Design review of a minibinder against a PerC family regulator

This site on a PerC family transcriptional regulator from Enterobacteriaceae mixes two kinds of chemistry. Its mostly helical surface carries small and large nonpolar side chains alongside arginines and amides, so a binder has to cover hydrophobic patches without stranding polar groups away from water.

Target sequence: MAESVAISEALTITDEVAEKLENLGLWRRAATRWLEVMYLPGQTDRTRAAAAVRRNNCQRMLNSIKHDYNTPKV

Starting binder, 72 residues: SMEEQIKELISLHNELEEYMKKIPPDSELSKAFRLLKSDVEAFLAAPEKDPDDLEALLYVVRAFIEIAKEAQ

Folding the sequences together gives this model.
């Protein structure tokens, strides 16, 4: 019920630098930035967890791209 | 130590799995948990373990436990 909405809010995080890197397909650099975000002062346990989730996703994407074709230039 | 943190990760993951039994399996939380479980298993199976990956997993598991408790 409301649990799925609360989880989205509890494990969401934004970082303009990391998100731009993700949008450019620069997954290794995005993962590095999410790790930096995880350790920034002012983070809560939940925002650190959210950043960790984003980092894991970037690493997963990086491994996927290494075994696939390069994305089209668009 | 890393060995103690790995034992903590396993213990917390087992605890989280018990909480998740009460959560609807098609919920957003259950979908996220299955990805987390895959990440934990991959970490434990890895021949060389990155301490940053371990710390990240600990934060995620602890956060999931709190969220699952709030959902009950």
């Amino acid at each position: 019920m409301a649990e799925s909405v609360a989880i989205s809010e509890a494990l969401t995080i934004t970082d303009e630098v990391a998100e731009k890197l993700e949008n450019l397909g620069l997954w290794r650099r995005a993962a590095t930035r999410w790790l930096e975000v995880m350790y920034l002062p002012g983070q809560t346990d939940r925002t650190r967890a959210a950043a960790a989730v984003r980092r894991n996703n970037c690493q997963r994407m990086l491994n996927s791209i290494k075994h696939d074709y390069n994305t089209p230039k668009v | 130590s890393m060995e103690e943190q790995i034992k903590e990760l396993i213990s917390l993951h087992n605890e989280l799995e018990e909480y998740m039994k009460k959560i609807p399996p098609d919920s957003e939380l259950s979908k996220a948990f299955r990805l987390l479980k895959s990440d934990v298993e991959a970490f434990l199976a890895a021949p060389e373990k990155d301490p940053d990956d371990l710390e990240a997993l600990l934060y995620v598991v602890r956060a999931f436990i709190e969220i699952a408790k709030e959902a009950q």

All structures and outcomes here come from comparing computer predictions, and none is measured. Each candidate makes one or more mutations in the reference, the best binder so far, and is judged against it.

1. Carrying Y59->F, the binder is predicted to hold the target far more weakly than the reference does. Binder Y59, on helix 3, rests against target R48 and A49, while the mutant cannot be placed reliably. Phenylalanine lacks only the hydroxyl, which suggests that this group matters, though the contacts do not show why.

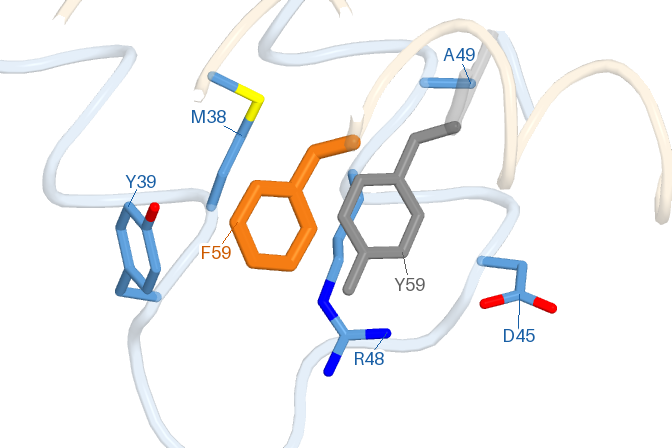
Y59->F beside target M38, R48 and A49, with the old side chain gray, the new one orange and target residues blue. Throughout, dashed lines are the polar contacts of just the one model drawn; the text follows the consensus of the predictions, so the two can differ.

2. After D52->P, predicted affinity is far lower. Binder D52 lies against target L35 from the start of helix 3, and the mutant has no dependable binding position. Proline removes the carboxylate and constrains the backbone, and either change could be responsible.

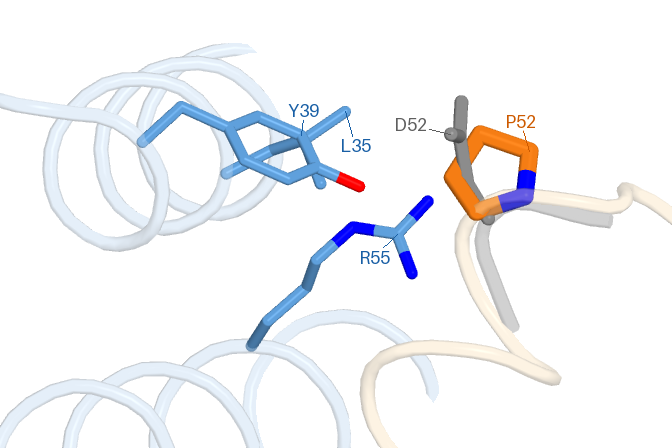
D52->P laid onto the earlier pose, near target L35, Y39 and R55.

3. Where E55->Q is made, modelled affinity climbs steeply. On helix 3, glutamine keeps the glutamate's packing against target Y39 but gives up its hydrogen bond. The likely benefit is that a neutral side chain costs less to shield from water beside the ring. This candidate becomes the reference.

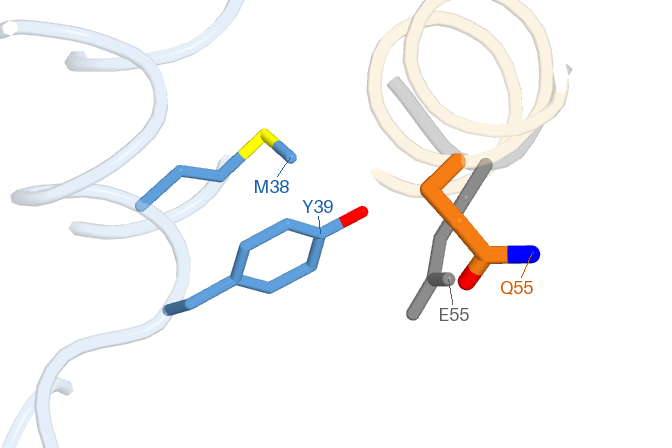
E55->Q beside target M38 and Y39.

4. With D39->H, computed affinity worsens greatly. Binder D39, on helix 2, forms a salt bridge with target R60, whereas the mutant yields no trustworthy complex. The lost charge need not be the cause, since a rigid ring may simply fit badly here.

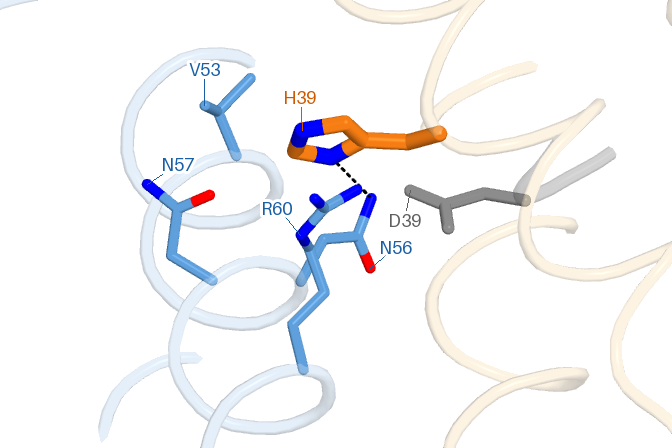
D39->H near target V53, N56 and R60.

5. For L57->N, the direction of predicted binding is upward. The helix 3 leucine only grazes target N56, and asparagine has no lasting target contact. Binder D39 gains a hydrogen bond to target N56, while binder A56 loses contact with target M38, so the benefit may be indirect. The mutation is carried forward.

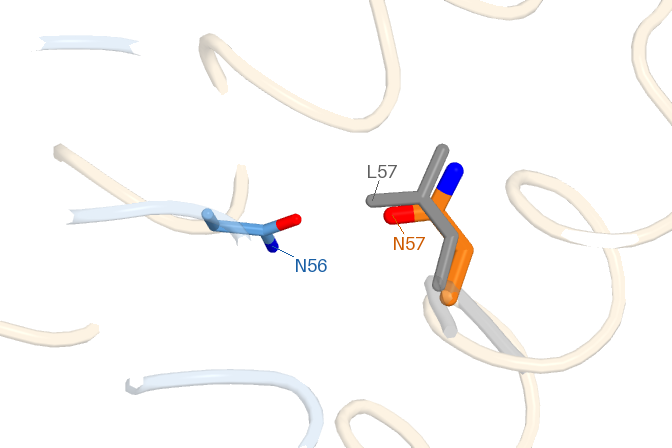
L57->N beside target N56.

6. Carrying A32->Y, D39->N, D53->K and A63->W, the candidate is expected to bind far more weakly. In the reference, binder A32 meets target I7, binder D39 engages target N56 and R60, binder D53 pairs with target R55, and binder A63 skims target L11 and A49. No reliable complex emerges. Crowding by the rings and repulsion of the lysine are plausible, but no cause is isolated.

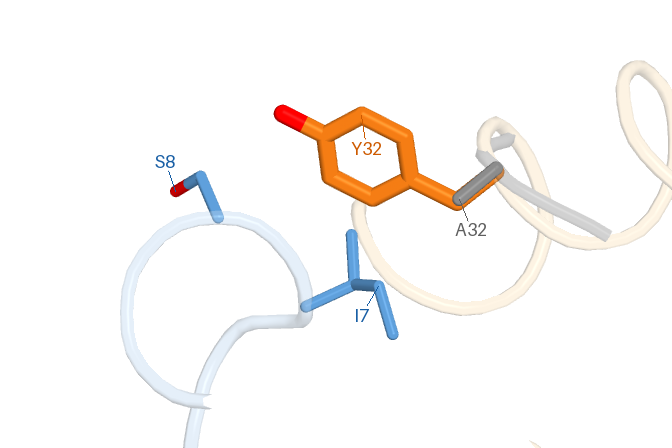
A32->Y laid onto the earlier pose, near target I7 and S8.

7. After I67->L, predicted affinity is about the same. Both isomers cover target A10 and L11 from helix 3, suggesting that this nonpolar patch is indifferent to where the side chain branches. The reference stands.

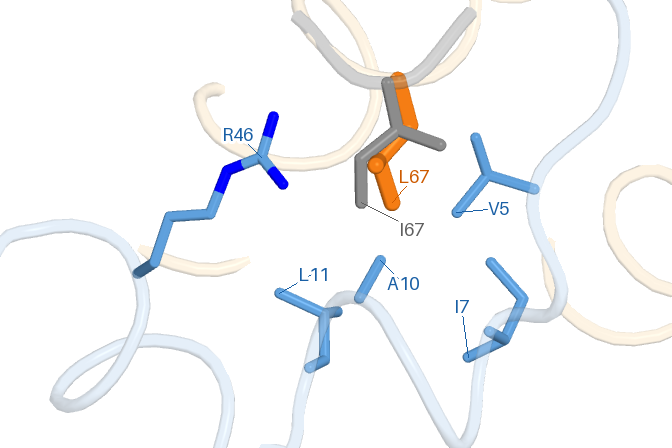
I67->L near target I7, A10 and L11.

8. Where Q55->M is made, modelled affinity is roughly preserved. Methionine lies against target Y39 as glutamine does, consistent with a position that suits an uncharged, flexible side chain without needing an amide. The reference keeps glutamine.

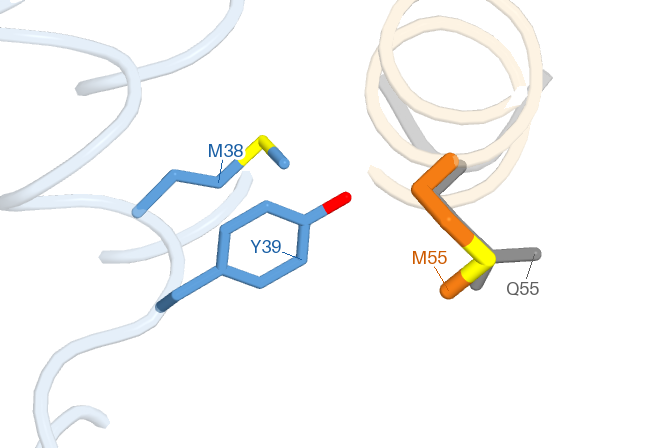
Q55->M beside target M38 and Y39.

9. With M20->I, D39->E, V60->K and F64->L, computed affinity worsens. Binder position 20, on helix 1, stays outside the interface. Binder E39 retains the salt bridge to target R60 but loses target N56. On helix 3, K60 keeps the valine's contacts with target A52 and V53, adding target A49 and a hydrogen bond to N56. Binder F64 covers target I7 and L11, whereas leucine only brushes L11. Burying a charge or thinning the packing could each contribute.

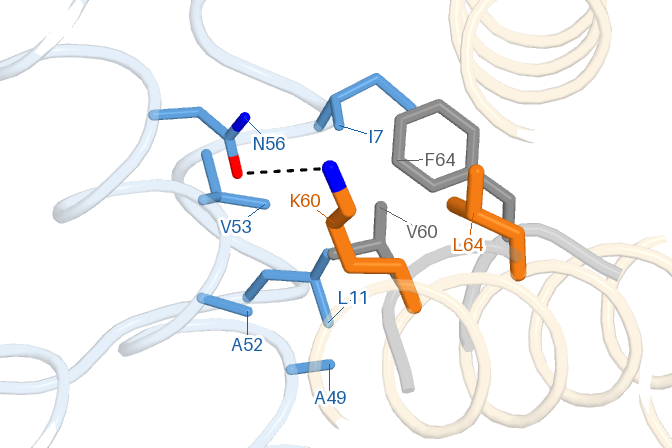
V60->K and F64->L with target I7, L11, A52, V53 and N56.

10. For D53->Q, Q55->M, V60->I and I67->L together, predicted binding moves upward. Binder Q53, on helix 3, trades a salt bridge with target R55 for hydrogen bonds to target R55 and N56, and binder D50, in a loop, takes over the bridge. The other mutated positions keep their partners, and binder A56 gains contact with target A52. The mutations at 55 and 67 are neutral alone, which points toward 53 or 60 without separating them. All four enter the reference.

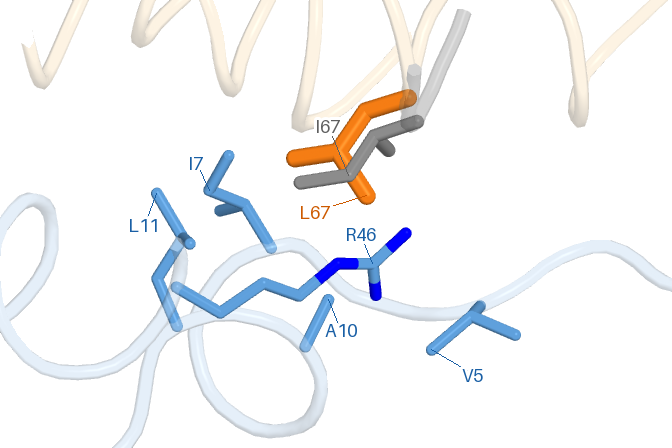
I67->L with target I7, A10 and L11.

11. Carrying D39->Q, the binder roughly matches the reference in predicted strength. Glutamine preserves the packing and hydrogen bond with target N56 but drops the salt bridge to target R60, and binder A56 parts from target A52. The bridge therefore seems dispensable when target N56 stays engaged. The reference keeps aspartate.

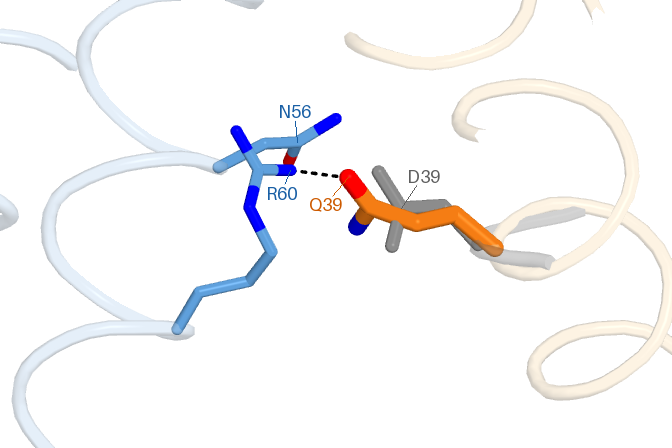
D39->Q beside target N56 and R60.

12. After L29->F, expected affinity is essentially unchanged. On helix 2, phenylalanine sits against target I7, which leucine hardly reaches. The fuller contact brings no evident benefit and is not adopted.

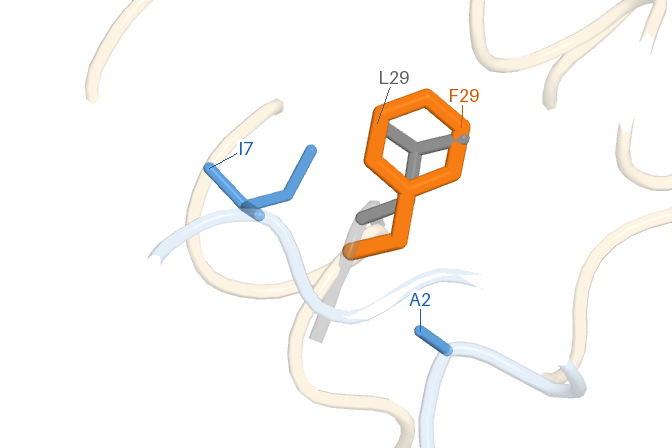
L29->F near target A2 and I7.

13. Where L35->Q, Q53->D, M55->Q and F64->L are made, modelled affinity holds about level. Binder Q35, on helix 2, meets target R60 more fully, and binder Q55 stays against target Y39. Binder D53 replaces the glutamine's hydrogen bonds with a salt bridge to target R55, which binder D50 loses. Binder L64 loosens the contact with target I7 and L11, while binder E28 gains a hydrogen bond to the backbone of target S8. Gains and losses may cancel, and the reference stands.

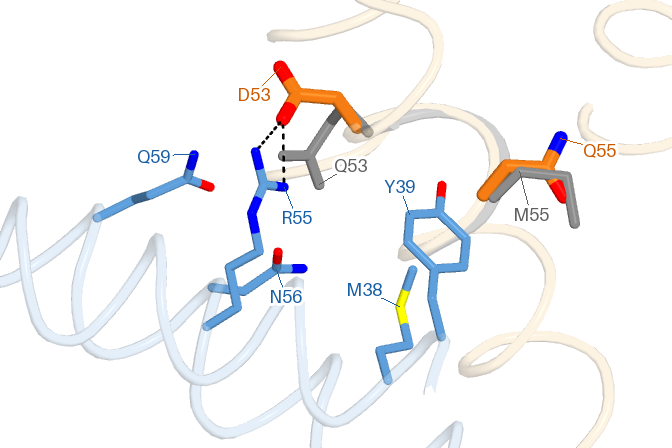
Q53->D and M55->Q near target Y39, R55 and N56.

14. With Q72->I, computed affinity is broadly maintained. Neither side chain makes sustained target contact from the binder's C-terminus. A salt bridge appears between binder E66 and target R46 without apparent benefit, and the mutation is not kept.

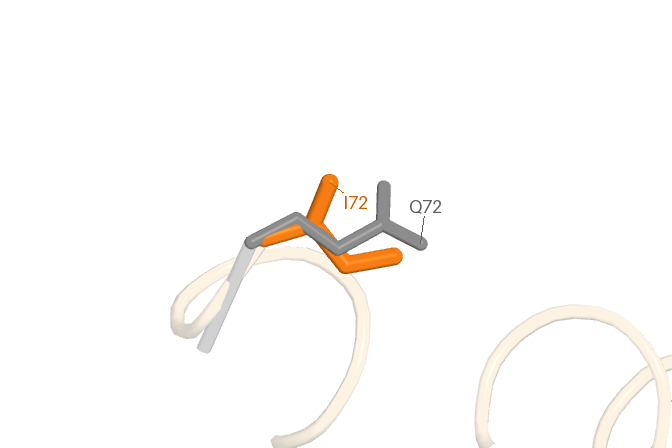
Q72->I, with no target residue close enough to draw.

15. For L67->I, predicted binding shows no clear movement. The restored isoleucine covers target A10 and L11 just as leucine does, again suggesting that the isomers are interchangeable here. Leucine stays.

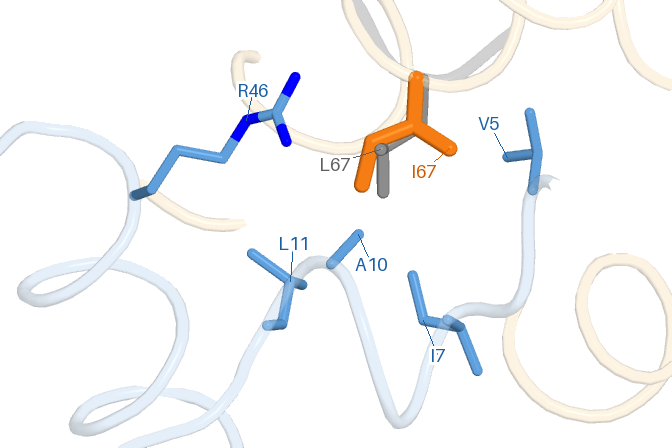
L67->I near target I7, A10 and L11.

16. Carrying D39->H, D52->Y, N57->Y and Y59->E, the candidate forms a far weaker predicted interaction. In the reference, binder D39 engages target N56 and R60, and binder D52 touches target L35 and hydrogen-bonds to target Y39. Binder N57 grazes target N56, and binder Y59 spans target M38, R48 and A49. The mutant's placement is uncertain. Histidine at 39 is very damaging alone and might suffice, so the other mutations cannot be judged individually.

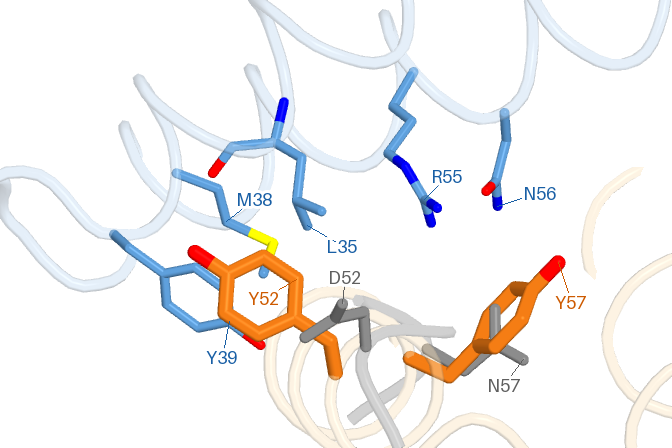
D52->Y and N57->Y laid onto the earlier pose, near target L35, Y39 and N56.

17. After D39->Q, M55->Q, A56->P and F64->L, predicted affinity is far lower. Binder position 56 shifts from target A52 to M38. Binder Q39 retains only its hydrogen bond to target N56, binder Q55 scarcely meets target Y39, and binder L64 leaves target I7 and L11. Binder D50 and Q53 lose their bonds to target R55, as does binder D52 to target Y39, although binder L36 gains contact with target V53. The other three mutations are tolerated in earlier candidates, so distortion of helix 3 by proline is the likeliest cause, though it is not isolated.

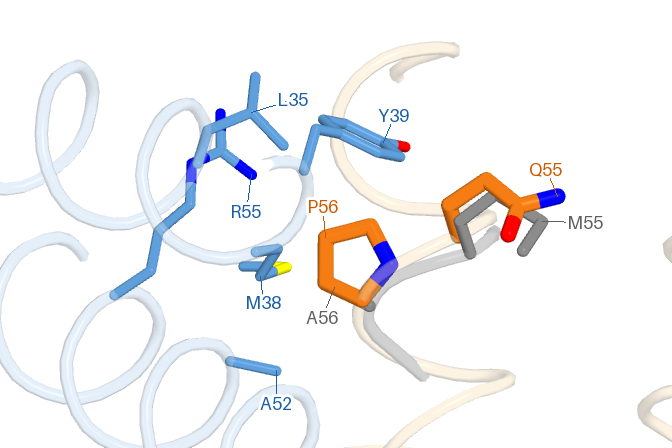
A56->P and M55->Q near target M38, Y39, A52 and R55.

18. Where L29->M is made, modelled affinity is about preserved. Methionine extends the leucine's marginal contact with target I7 into packing against target V5 and I7, and binder E28 gains hydrogen bonds to target S8. Added contact here again seems to count for little, and the reference stands.

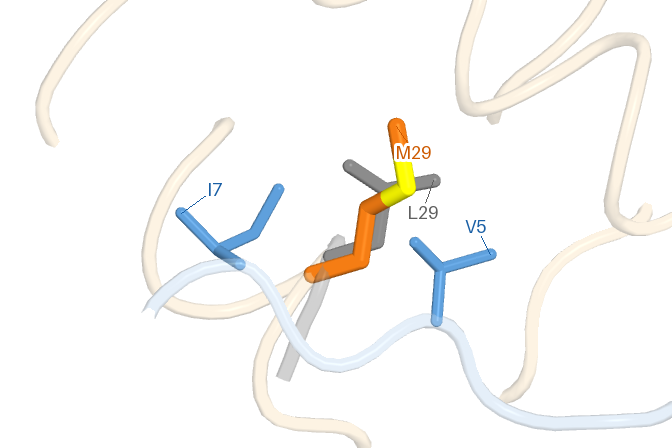
L29->M beside target V5 and I7.

The best design overall is candidate 10, which is predicted to bind far better than the start and has a confidently modelled interface. It differs from the start by D53->Q, E55->M, L57->N, V60->I and I67->L.

Final sequence: SMEEQIKELISLHNELEEYMKKIPPDSELSKAFRLLKSDVEAFLAAPEKDPDQLMANLYIVRAFIELAKEAQ

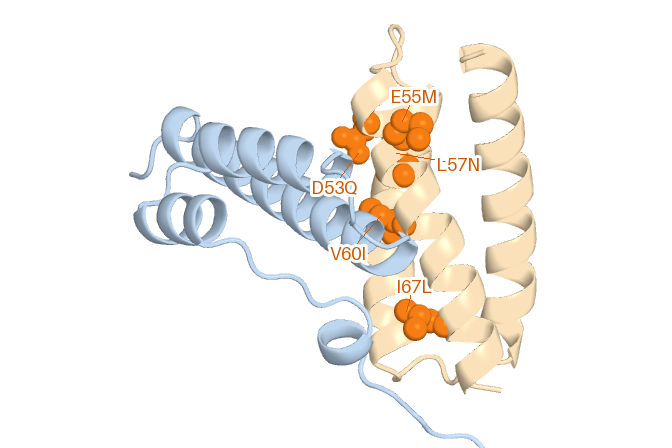
The whole final complex, with the target pale blue, the binder pale orange and side chains that differ from the start as orange spheres.

The predictions favor a binder that presents an intact helix 3 with a largely uncharged contact face. The clearest preferences are tyrosine at binder 59, against target M38, R48 and A49, and neutral glutamine or methionine at binder 55, against target Y39. Asparagine outperforms leucine at binder 57, and either leucine or isoleucine at binder 67 covers target A10 and L11. Isoleucine at binder 60, over target A52 and V53, and phenylalanine at binder 64, over target I7 and L11, are reasonable choices, although neither position is tested alone.

Around that face, the predictions favor polar partners: aspartate or glutamine at binder 39 for target N56, aspartate at binder 52 beside target L35 and Y39, and a carboxylate at binder 50 or 53 for target R55. Extra contact from binder 29 adds little. They disfavor histidine at binder 39, proline at 52, glutamate at 55 and phenylalanine at 59. On the weaker evidence of combined mutations, they also argue against proline at binder 56, lysine at 53 or 60, and large rings at 32 or 63.